User: What surface does this antibody Fv cover on its target, a bacterial J domain-containing protein?
Target sequence: MRTFDEISAARRVLDLPVTATMREIKSQYRRLLAKWHPDRCSGADQQECAARTREIIAAYKVISRYCSEYEYSFAEDVAQRHLTPEEWWLRRFGNAPMWRDDNGTEE
Starting Fv: VH: EVQLVESGGGLVQPDGSLRLSCAVSGYSITGIYAWNWIRQAPGKGLEWVASVYFDGDTSYNPSVKGRITISRDDSKNTFYLQMNSLRAEDTAVYYCARVDLSLGGGALDVWGQGTLVTVSS VL: DIQLTQSPSSLSASVGDRVTITCRASQSLSSLFSGSVNWYQQKPGKAPKLLIYAASILQSGVPSRFSGSGSGTDFTLTISSLQPEDFATYYCQQEYLDRITFGQGTKVEIK

The predicted pose of the binder on its target:
């Protein structure tokens, strides 16, 4: 990964939100390529379509390299960041009495 | 004009194998599209089976994963469905169909006429 | 996976009636990565035919009495004045992240 600016520029070319799964990234890439396909562009638009296609391919290469070189953590704290609301609630409050009406509660 | 023609259907015994073909004419299978198999059991609705994309990636319905393989042969402008370990519930008309990725929503804009696969005991 | 539920499963209507079929998605289809709903007509013994794509856009060659609307989880196919050739089964369909699902179908009988 070279710079945030390069990744951010590629993300914008692909019209991606600031977070996306690899499946979402690939889905958007295919959609954009299909939109700018030569079969969709004729006459005066051919040069624009070719330029956009090259830009989309280049952006996807940047994003794909970022994703493939990303170091995943298998530490316990990463798993905890993906807790369901119920799991998160249980961890924070599961060891204390919580059902006190009228005098505050908890927890 | 783009046309899709299925072939290779027929009667097969349980646990048998069958290979369906979809011949594409009027457009190159390597173009920016996805190529699909959709099936319909007698009296039932439509069920997506598998897709192969222009970039070679594939996707499968979980209900058929491990028994069914989609593939393509660009030199013949044809894509295939290899079905193994066939069961009675695989009895259906199998359609090939094209998704135009640019339309949004995965619209299946061109369909073949279907080929019948019957799995009998 | 996103599941599509159509209502009703079947209906009977007279020529000239306005017919409405609904399709509900198990989660919203309004994100950048989700497609919208597409609608198909299938006559007995025939392959399905695309009628409406992107929820509301009429496919070329489809009569203007067909229309589609909706967003999010709720989508509708409307036939403004039912014709004898419109008896068929209608399906909604969507694609999300390389997986395609169909509604269970709505059979329209003309009476």
């Amino acid at each position: 990964m070279r710079t945030f600016d390069e990744i951010s520029a590629a993300r914008r070319v692909l019209d991606l939100p600031v977070t996306a799964t690899m499946r979402e990234i690939k889905s958007q890439y295919r959609r954009l390529l299909a939109k700018w396909h030569p079969d969709r562009c004729s006459g005066a638009d051919q040069q624009e379509c070719a330029a956009r296609t090259r830009e989309i391919i280049a952006a996807y290469k940047v994003i794909s390299r970022y994703c493939s070189e990303y170091e995943y953590s298998f530490a316990e704290d990463v798993a905890q960041r993906h807790l369901t609301p119920e799991e998160w609630w249980l961890r924070r409050f599961g060891n204390a009495p919580m059902w006190r009406d009228d005098n505050g509660t908890e927890e | 004009e783009v046309q899709l023609v299925e072939s290779g259907g027929g009667l097969v015994q349980p646990d048998g194998s069958l290979r369906l073909s979809c011949a594409v004419s009027g457009y190159s299978i390597t173009g920016i599209y996805a190529w699909n198999w959709i099936r319909q059991a007698p009296g039932k609705g439509l069920e997506w089976v598998a897709s192969v994309y222009f970039d070679g990636d594939t996707s499968y319905n979980p209900s058929v994963k491990g028994r069914i393989t989609i593939s393509r042969d660009d030199s013949k402008n044809t894509f295939y469905l290899q079905m193994n370990s066939l069961r009675a519930e695989d009895t259906a008309v199998y359609y090939c169909a094209r998704v135009d990725l640019s339309l949004g929503g995965g619209a299946l804009d061109v369909w073949g006429q279907g080929t019948l696969v019957t799995v009998s005991s | 996976d996103i599941q599509l539920t159509q209502s009703p499963s079947s209906l009977s209507a007279s020529v000239g009636d306005r017919v409405t079929i609904t399709c509900r998605a198990s989660q919203s289809l309004s994100s950048l990565f989700s497609g919208s709903v597409n609608w198909y007509q299938q006559k007995p013994g025939k392959a399905p035919k695309l009628l409406i794509y992107a929820a509301s856009i009429l496919q070329s060659g489809v009569p203007s009495r067909f229309s589609g609307s909706g967003s999010g989880t709720d989508f509708t196919l409307t036939i403004s004045s039912l014709q004898p050739e419109d008896f068929a089964t209608y399906y909604c369909q969507q694609e999300y992240l390389d997986r395609i699902t169909f509604g269970q179908g709505t059979k329209v009988e003309i009476k």

Model: Mainly a basic helical face, where R23, K26 and R30 lead to a hydrophobic patch at L33 and A34, with H37 and R40 beyond. Binder residues carry HC or LC, for heavy or light chain, and are numbered sequentially along each; unprefixed residues are the target's. All structures and binding changes here are computed, not measured. Each variant is compared with the reference, the best design so far.

User: Does HC G31→F + HC Y53→L + HC D57→E + LC L97→I improve predicted complementarity? HC G31 has no stable contact, HC Y53 lies against R30, HC D57 pairs with K26 and R30, and LC L97 touches R23 and E24.

Model: No, predicted binding worsens. The variant has no reliable placement on the target, so the contacts cannot show which swap is responsible.

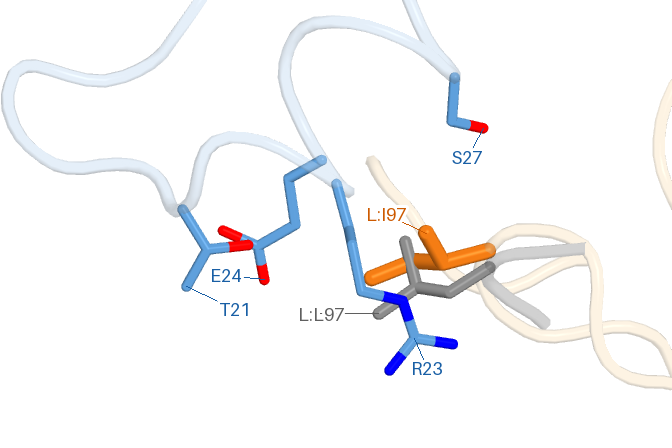
LC L97→I near R23, E24 and S27, with the old side chain gray, the new one orange and target residues blue. Throughout, dashed lines are the polar contacts of just the one model drawn; the text goes by what most predictions agree on, which may be fewer bonds.

User: Is HC I32→K + HC D100→N + LC L97→G + LC D98→P expected to increase affinity? HC I32 touches A34 and H37, LC L97 touches R23 and E24, and HC D100 and LC D98 form salt bridges with R40 and R30, respectively.

Model: No; a large decrease is expected, and the binding geometry is uncertain. Removing acids and adding a lysine plausibly suits this basic surface poorly.

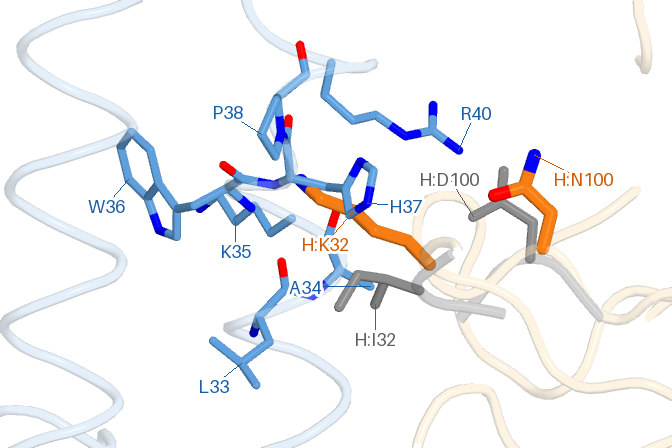
HC I32→K + HC D100→N near A34, H37 and R40, overlaid on the reference pose.

User: Briefly: LC L97→I alone and predicted binding? The leucine touches R23 and E24, and its backbone hydrogen-bonds to R23.

Model: Improves it, so this becomes the reference. Isoleucine keeps both neighbors and adds S27, though the hydrogen bond drops out here. LC D98 switches its salt bridge from R30 to R23. Branching nearer the backbone may fit this helix surface better.

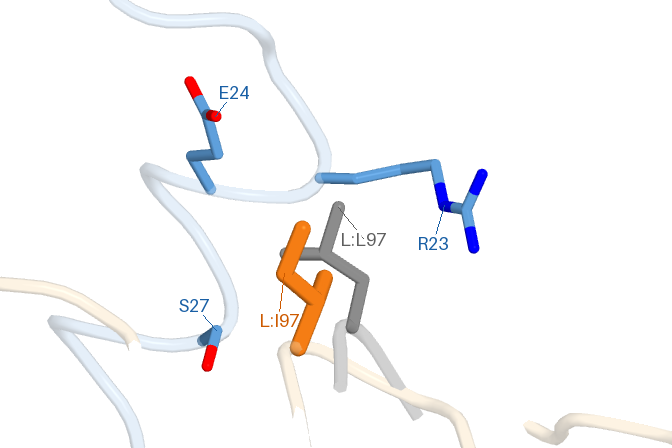
LC L97→I beside R23, E24 and S27.

User: Going by the predictions, would I regret ordering HC I32→P + HC Y53→F + HC S102→V + LC F33→R? HC I32 now touches L33, A34 and H37, and HC Y53 touches R30. HC S102 meets A34 and K35 and hydrogen-bonds to R40, while LC F33 covers L16, P17, E24 and Q28.

Model: No, predicted binding improves, and these swaps carry forward. HC P32 spans A34, H37, D39 and R40, with a backbone hydrogen bond to R40. HC F53 stays on R30, HC V102 rests against A34, K35 and R40, and LC R33 hydrogen-bonds to Q28. Proline may steady its loop, and valine offers nonpolar surface to A34, but neither is tested separately here.

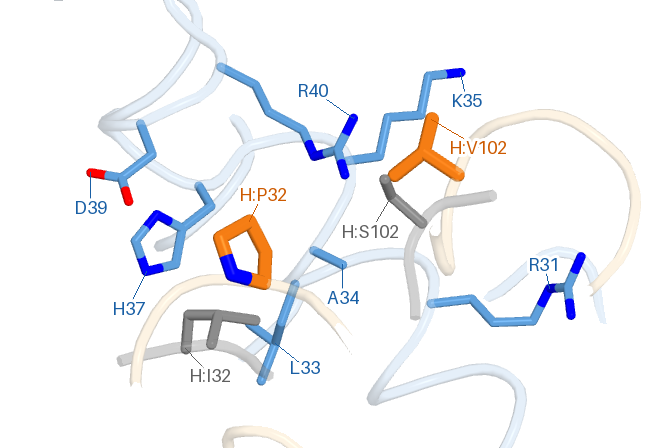
HC I32→P + HC S102→V around A34, K35, H37, D39 and R40.

User: Does HC P32→I + HC S59→Y + HC V102→S + LC R33→F improve modelled complementarity? It gives up the proline, valine and arginine contacts just described; HC S59 has no lasting partner.

Model: No, modelled binding worsens. HC Y59 hydrogen-bonds to R30 and LC F33 meets E24, S27 and Q28, but HC I32 misses D39 and R40, and HC S102 misses K35. Thinner coverage at that end may outweigh the gains.

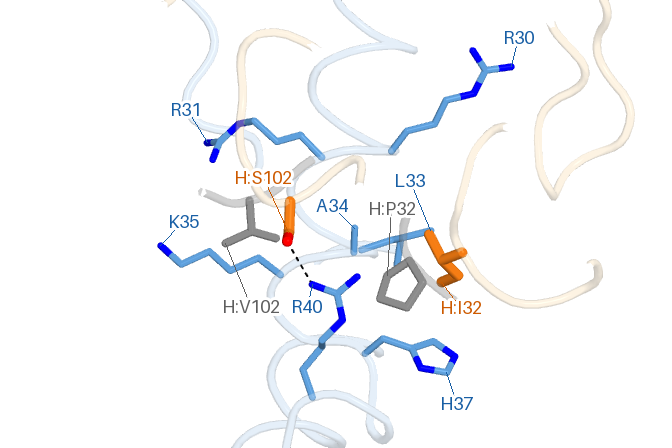
HC P32→I + HC V102→S around A34, K35, H37 and R40.

User: Is HC F54→I expected to increase affinity? The ring lies across R30, L33 and A34.

Model: No; little change is expected, and the reference stays. Isoleucine loses R30 but keeps L33 and A34, suggesting that this patch needs hydrophobic bulk more than an aromatic ring.

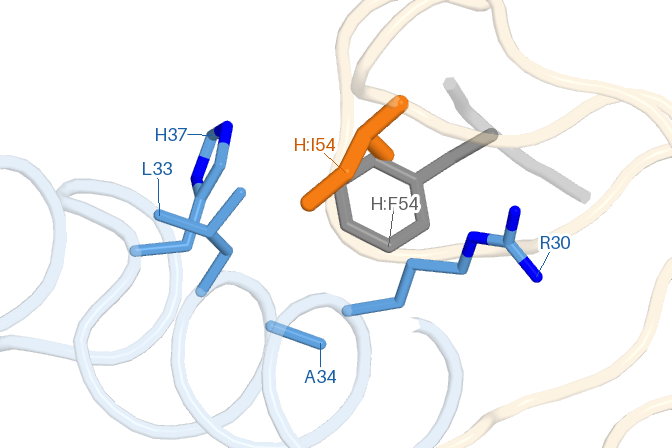
HC F54→I beside R30, L33 and A34.

User: Briefly: HC G31→P + HC G105→F and predicted binding? HC G31 grazes D39, and HC G105 has no regular contact.

Model: Impairs it greatly. HC P31 reaches H37 and HC F105 brushes R31, but HC P32 loses D39 and R40. A rigid neighbor may pull it out of position, although the phenylalanine could also contribute.

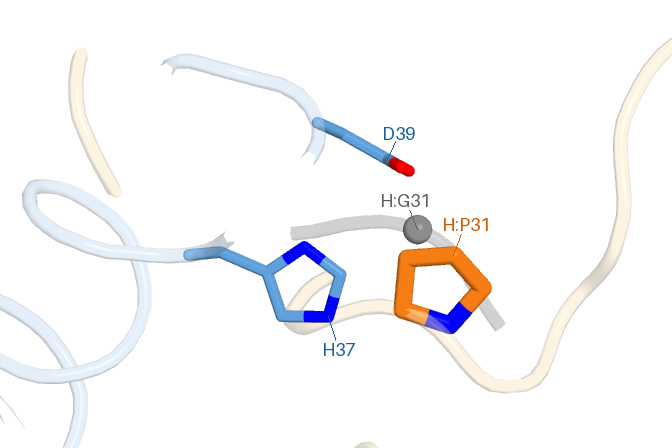
HC G31→P near H37 and D39.

User: Would the predictions make me regret ordering HC Y33→D + HC D55→P? HC Y33 only skims R40, while HC D55 lies against R30 and forms a salt bridge with it.

Model: Probably; predicted binding gets much worse, with no dependable pose. Proline cannot replace that charge pair and may distort its loop, but the loss of the tyrosine could matter too.

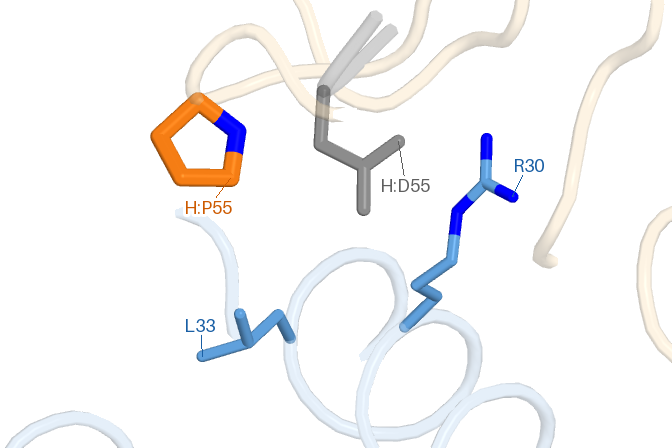
HC D55→P near R30 and L33.

User: Does HC G31→R + HC Y33→A + HC F54→Y + LC I97→T improve computed complementarity? HC G31 and HC Y33 lightly contact D39 and R40, respectively. HC F54 covers R30, L33 and A34, and LC I97 meets R23 and E24.

Model: No, computed binding worsens. HC R31 gains a salt bridge with D39, and LC T97 keeps its neighbors. However, HC A33 reaches nothing, HC Y54 hydrogen-bonds to the R30 backbone while leaving L33 and A34, and HC P32 loses its packing against D39 and R40. The new polar contacts apparently do not repay the lost packing.

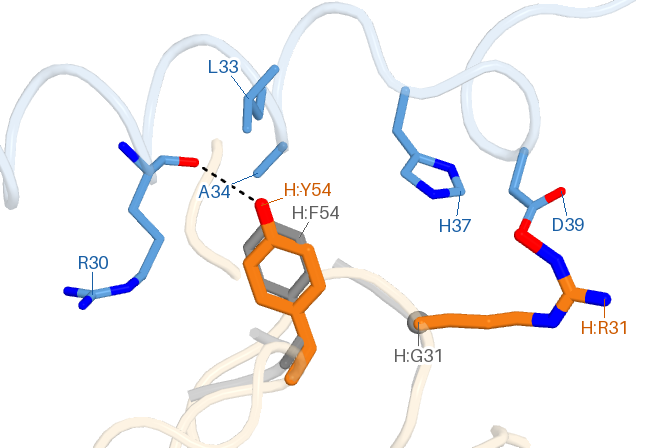
HC F54→Y + HC G31→R near R30, L33, A34 and D39.

User: Is HC P32→I alone expected to increase affinity? The proline contacts A34, H37, D39 and R40.

Model: No; a decrease is expected. Isoleucine keeps only H37 and R40, and HC F54 slips off L33 and A34. This isolates a benefit of proline, probably a compact shape that also lets the neighboring loop settle.

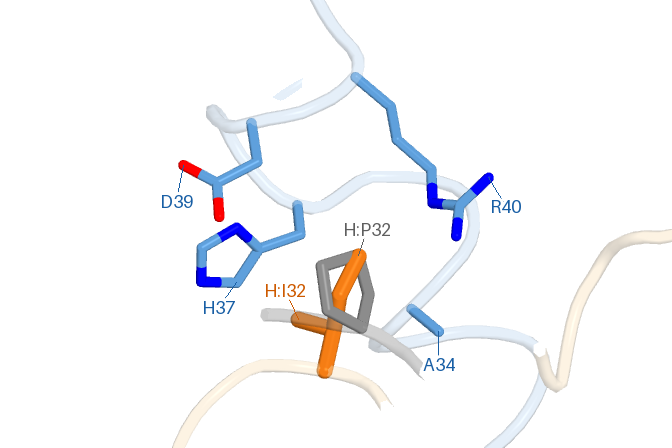
HC P32→I among A34, H37, D39 and R40.

User: Briefly: HC F53→Y + HC D100→G and modelled binding? HC F53 rests on R30, and HC D100 pairs with R40.

Model: Impairs it severely. Tyrosine still meets R30, but glycine has no partner, the pose shifts, and HC P32 loses D39 and R40. The missing salt bridge is the likelier cause, since the starting design holds its pose with that tyrosine.

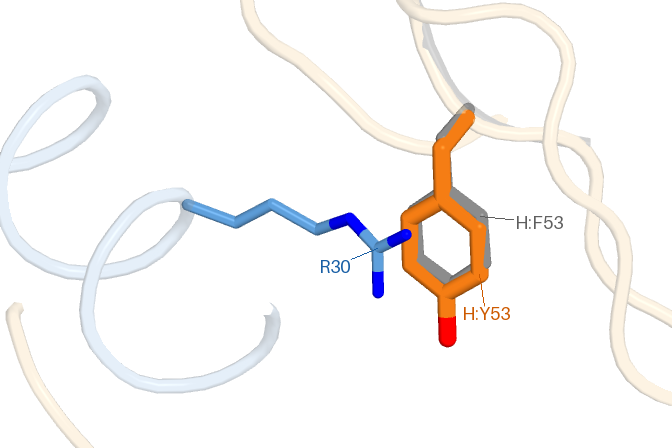
HC F53→Y beside R30, with the reference binder overlaid on the new pose.

User: On predicted binding, is HC L101→I + LC S34→N an order I'd regret? HC L101 touches R30 and A34, and LC S34 just reaches R31.

Model: No, predicted binding improves, making this the reference. HC I101 keeps the same partners, LC N34 sits more fully against R31, and LC R33 gains contact with D15, including a hydrogen bond to its backbone. The longer asparagine may fill a gap, though the credit cannot be divided.

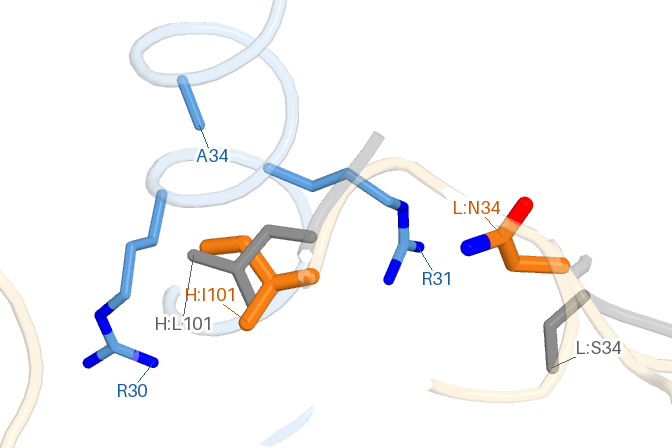
HC L101→I + LC S34→N near R30, R31 and A34.

User: Does HC G31→I + HC F53→L improve predicted complementarity? The glycine brushes D39, and the phenylalanine lies against R30.

Model: No, predicted binding worsens sharply, and no trustworthy pose emerges. Isoleucine may crowd the loop, or leucine may lack the flat face that suits arginine.

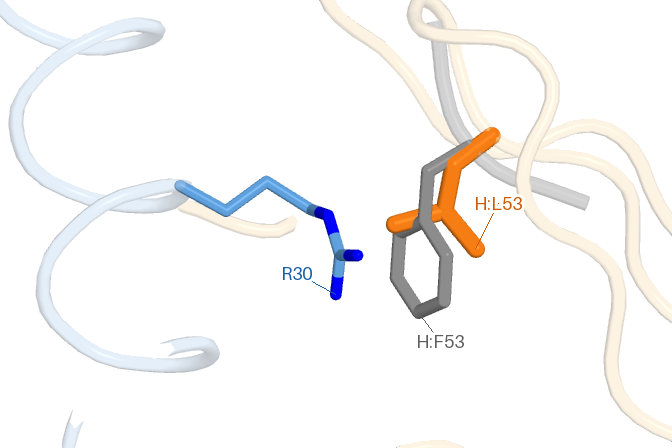
HC F53→L beside R30.

User: Is HC P32→T + HC F53→W + HC I101→D + LC R33→N expected to increase affinity? HC P32 spans A34, H37, D39 and R40, HC F53 meets R30, HC I101 touches R30 and A34, and LC R33 pairs with D15.

Model: No; a large decrease is expected. The placement is too uncertain to read contacts from, but losing the proline and putting a charge against A34 are both plausible costs.

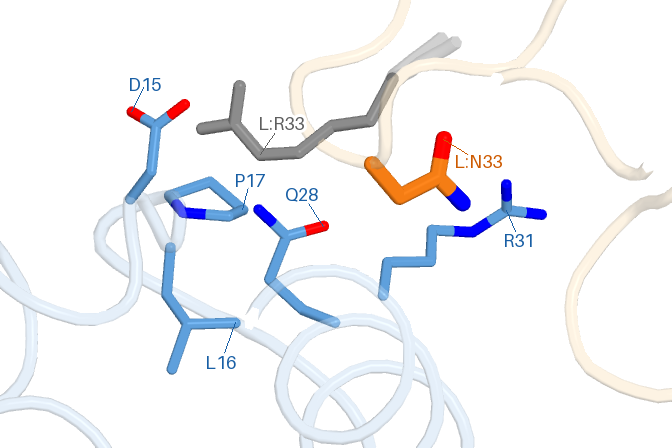
LC R33→N near D15, Q28 and R31.

User: Briefly: HC G31→Y and computed binding? The glycine makes only glancing contact with D39.

Model: Impairs it greatly. Tyrosine settles against D39, while HC P32 loses its packing with D39 and R40, and HC F54 loses L33. Every variant replacing this glycine fares worse, and this one isolates the swap. Its small size or backbone freedom probably lets HC P32 seat properly.

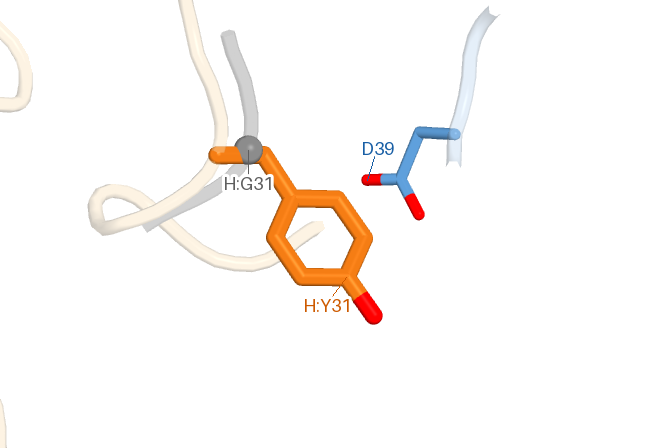
HC G31→Y beside D39.

User: Judging by the predictions, would I regret ordering HC F53→Y + HC D100→Q? The ring contacts R30, and the aspartate forms the R40 salt bridge.

Model: Probably; predicted binding gets far worse. Tyrosine retains R30, but neutral glutamine hardly reaches R40, and HC P32 loses D39. This again suggests the charge matters, although both the glycine and glutamine swaps come with HC F53→Y.

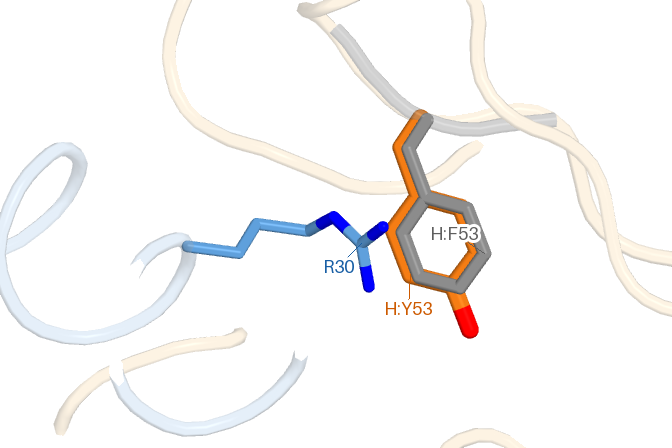
HC F53→Y beside R30, with the reference binder superimposed on the new pose.

User: Does HC V99→Y + HC G104→S + HC G105→P + HC L108→F improve modelled complementarity? None of these residues holds a contact with the target.

Model: Yes, modelled binding improves, and this becomes the reference. The new residues make no stable target contact either. HC D57 regains its K26 salt bridge, while HC P32 loses its hydrogen bond to R40 and LC R33 loses contacts with D15. That does not explain the gain; replacing glycines and adding bulk may brace the CDR-H3 loop.

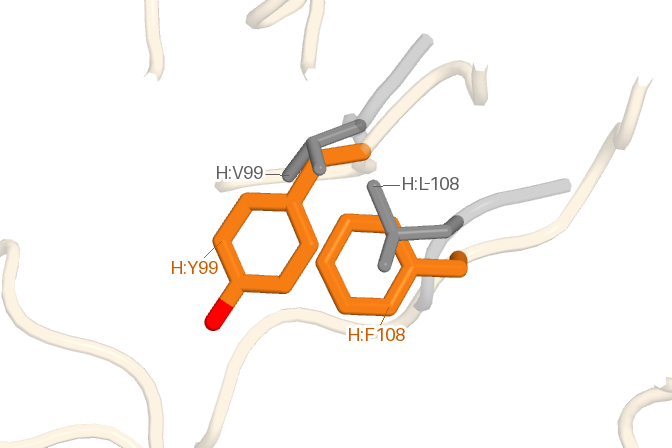
HC V99→Y + HC L108→F, with no target residue close enough to draw.

User: Is HC F54→K + HC D100→E expected to increase affinity? HC F54 covers R30, L33 and A34, and HC D100 pairs with R40.

Model: No; a decrease is expected. Glutamate preserves the salt bridge, whereas lysine leaves the hydrophobic patch and hydrogen-bonds to H37. Uncovering that patch seems the likelier cost, though the longer acid is not tested alone.

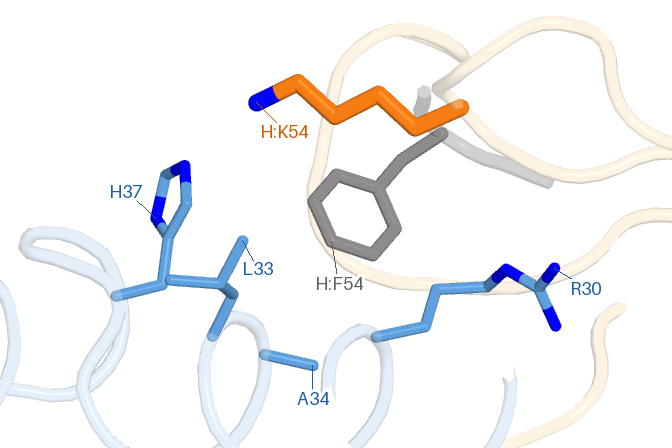
HC F54→K near R30, L33, A34 and H37.

User: Which design is best overall, and what does this target want?

Model: The best is the reference completed by HC V99→Y + HC G104→S + HC G105→P + HC L108→F. It also carries HC I32→P + HC Y53→F + HC L101→I + HC S102→V + LC F33→R + LC S34→N + LC L97→I. Its predicted binding is far better than the starting design's, with moderate confidence in the interface.
Its sequences: VH: EVQLVESGGGLVQPDGSLRLSCAVSGYSITGPYAWNWIRQAPGKGLEWVASVFFDGDTSYNPSVKGRITISRDDSKNTFYLQMNSLRAEDTAVYYCARYDIVLSPGAFDVWGQGTLVTVSS VL: DIQLTQSPSSLSASVGDRVTITCRASQSLSSLRNGSVNWYQQKPGKAPKLLIYAASILQSGVPSRFSGSGSGTDFTLTISSLQPEDFATYYCQQEYIDRITFGQGTKVEIK

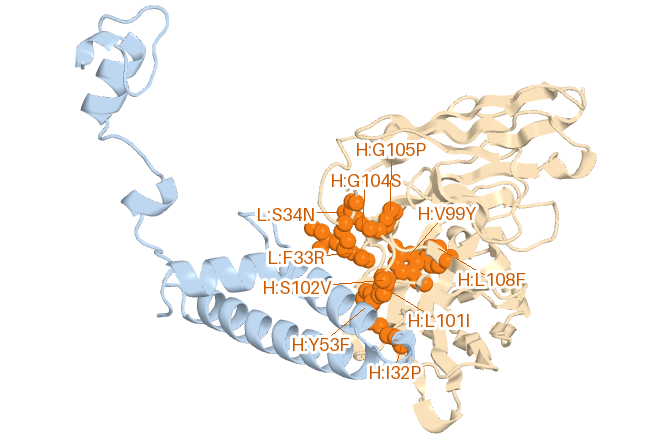
The whole final complex, with the target pale blue, the binder pale orange and side chains that differ from the start as orange spheres.

The predictions favor acids facing the basic residues: HC D55, HC D57 and LC D98 around R30, with HC D57 also reaching K26, and HC D100 at R40. They favor a flat ring at HC 53 against R30, and hydrophobic side chains at HC 54, HC 101 and HC 102 around L33 and A34. The clearest single-position preferences are glycine at HC 31, proline at HC 32 and isoleucine at LC 97. A braced CDR-H3 may help indirectly, whereas LC R33 and LC R99 end up near like charges and are not clear assets.

By these predictions, avoid adding a side chain at HC 31, removing the acids that meet R30 and R40, or trading packing over L33 and A34 for a new polar contact.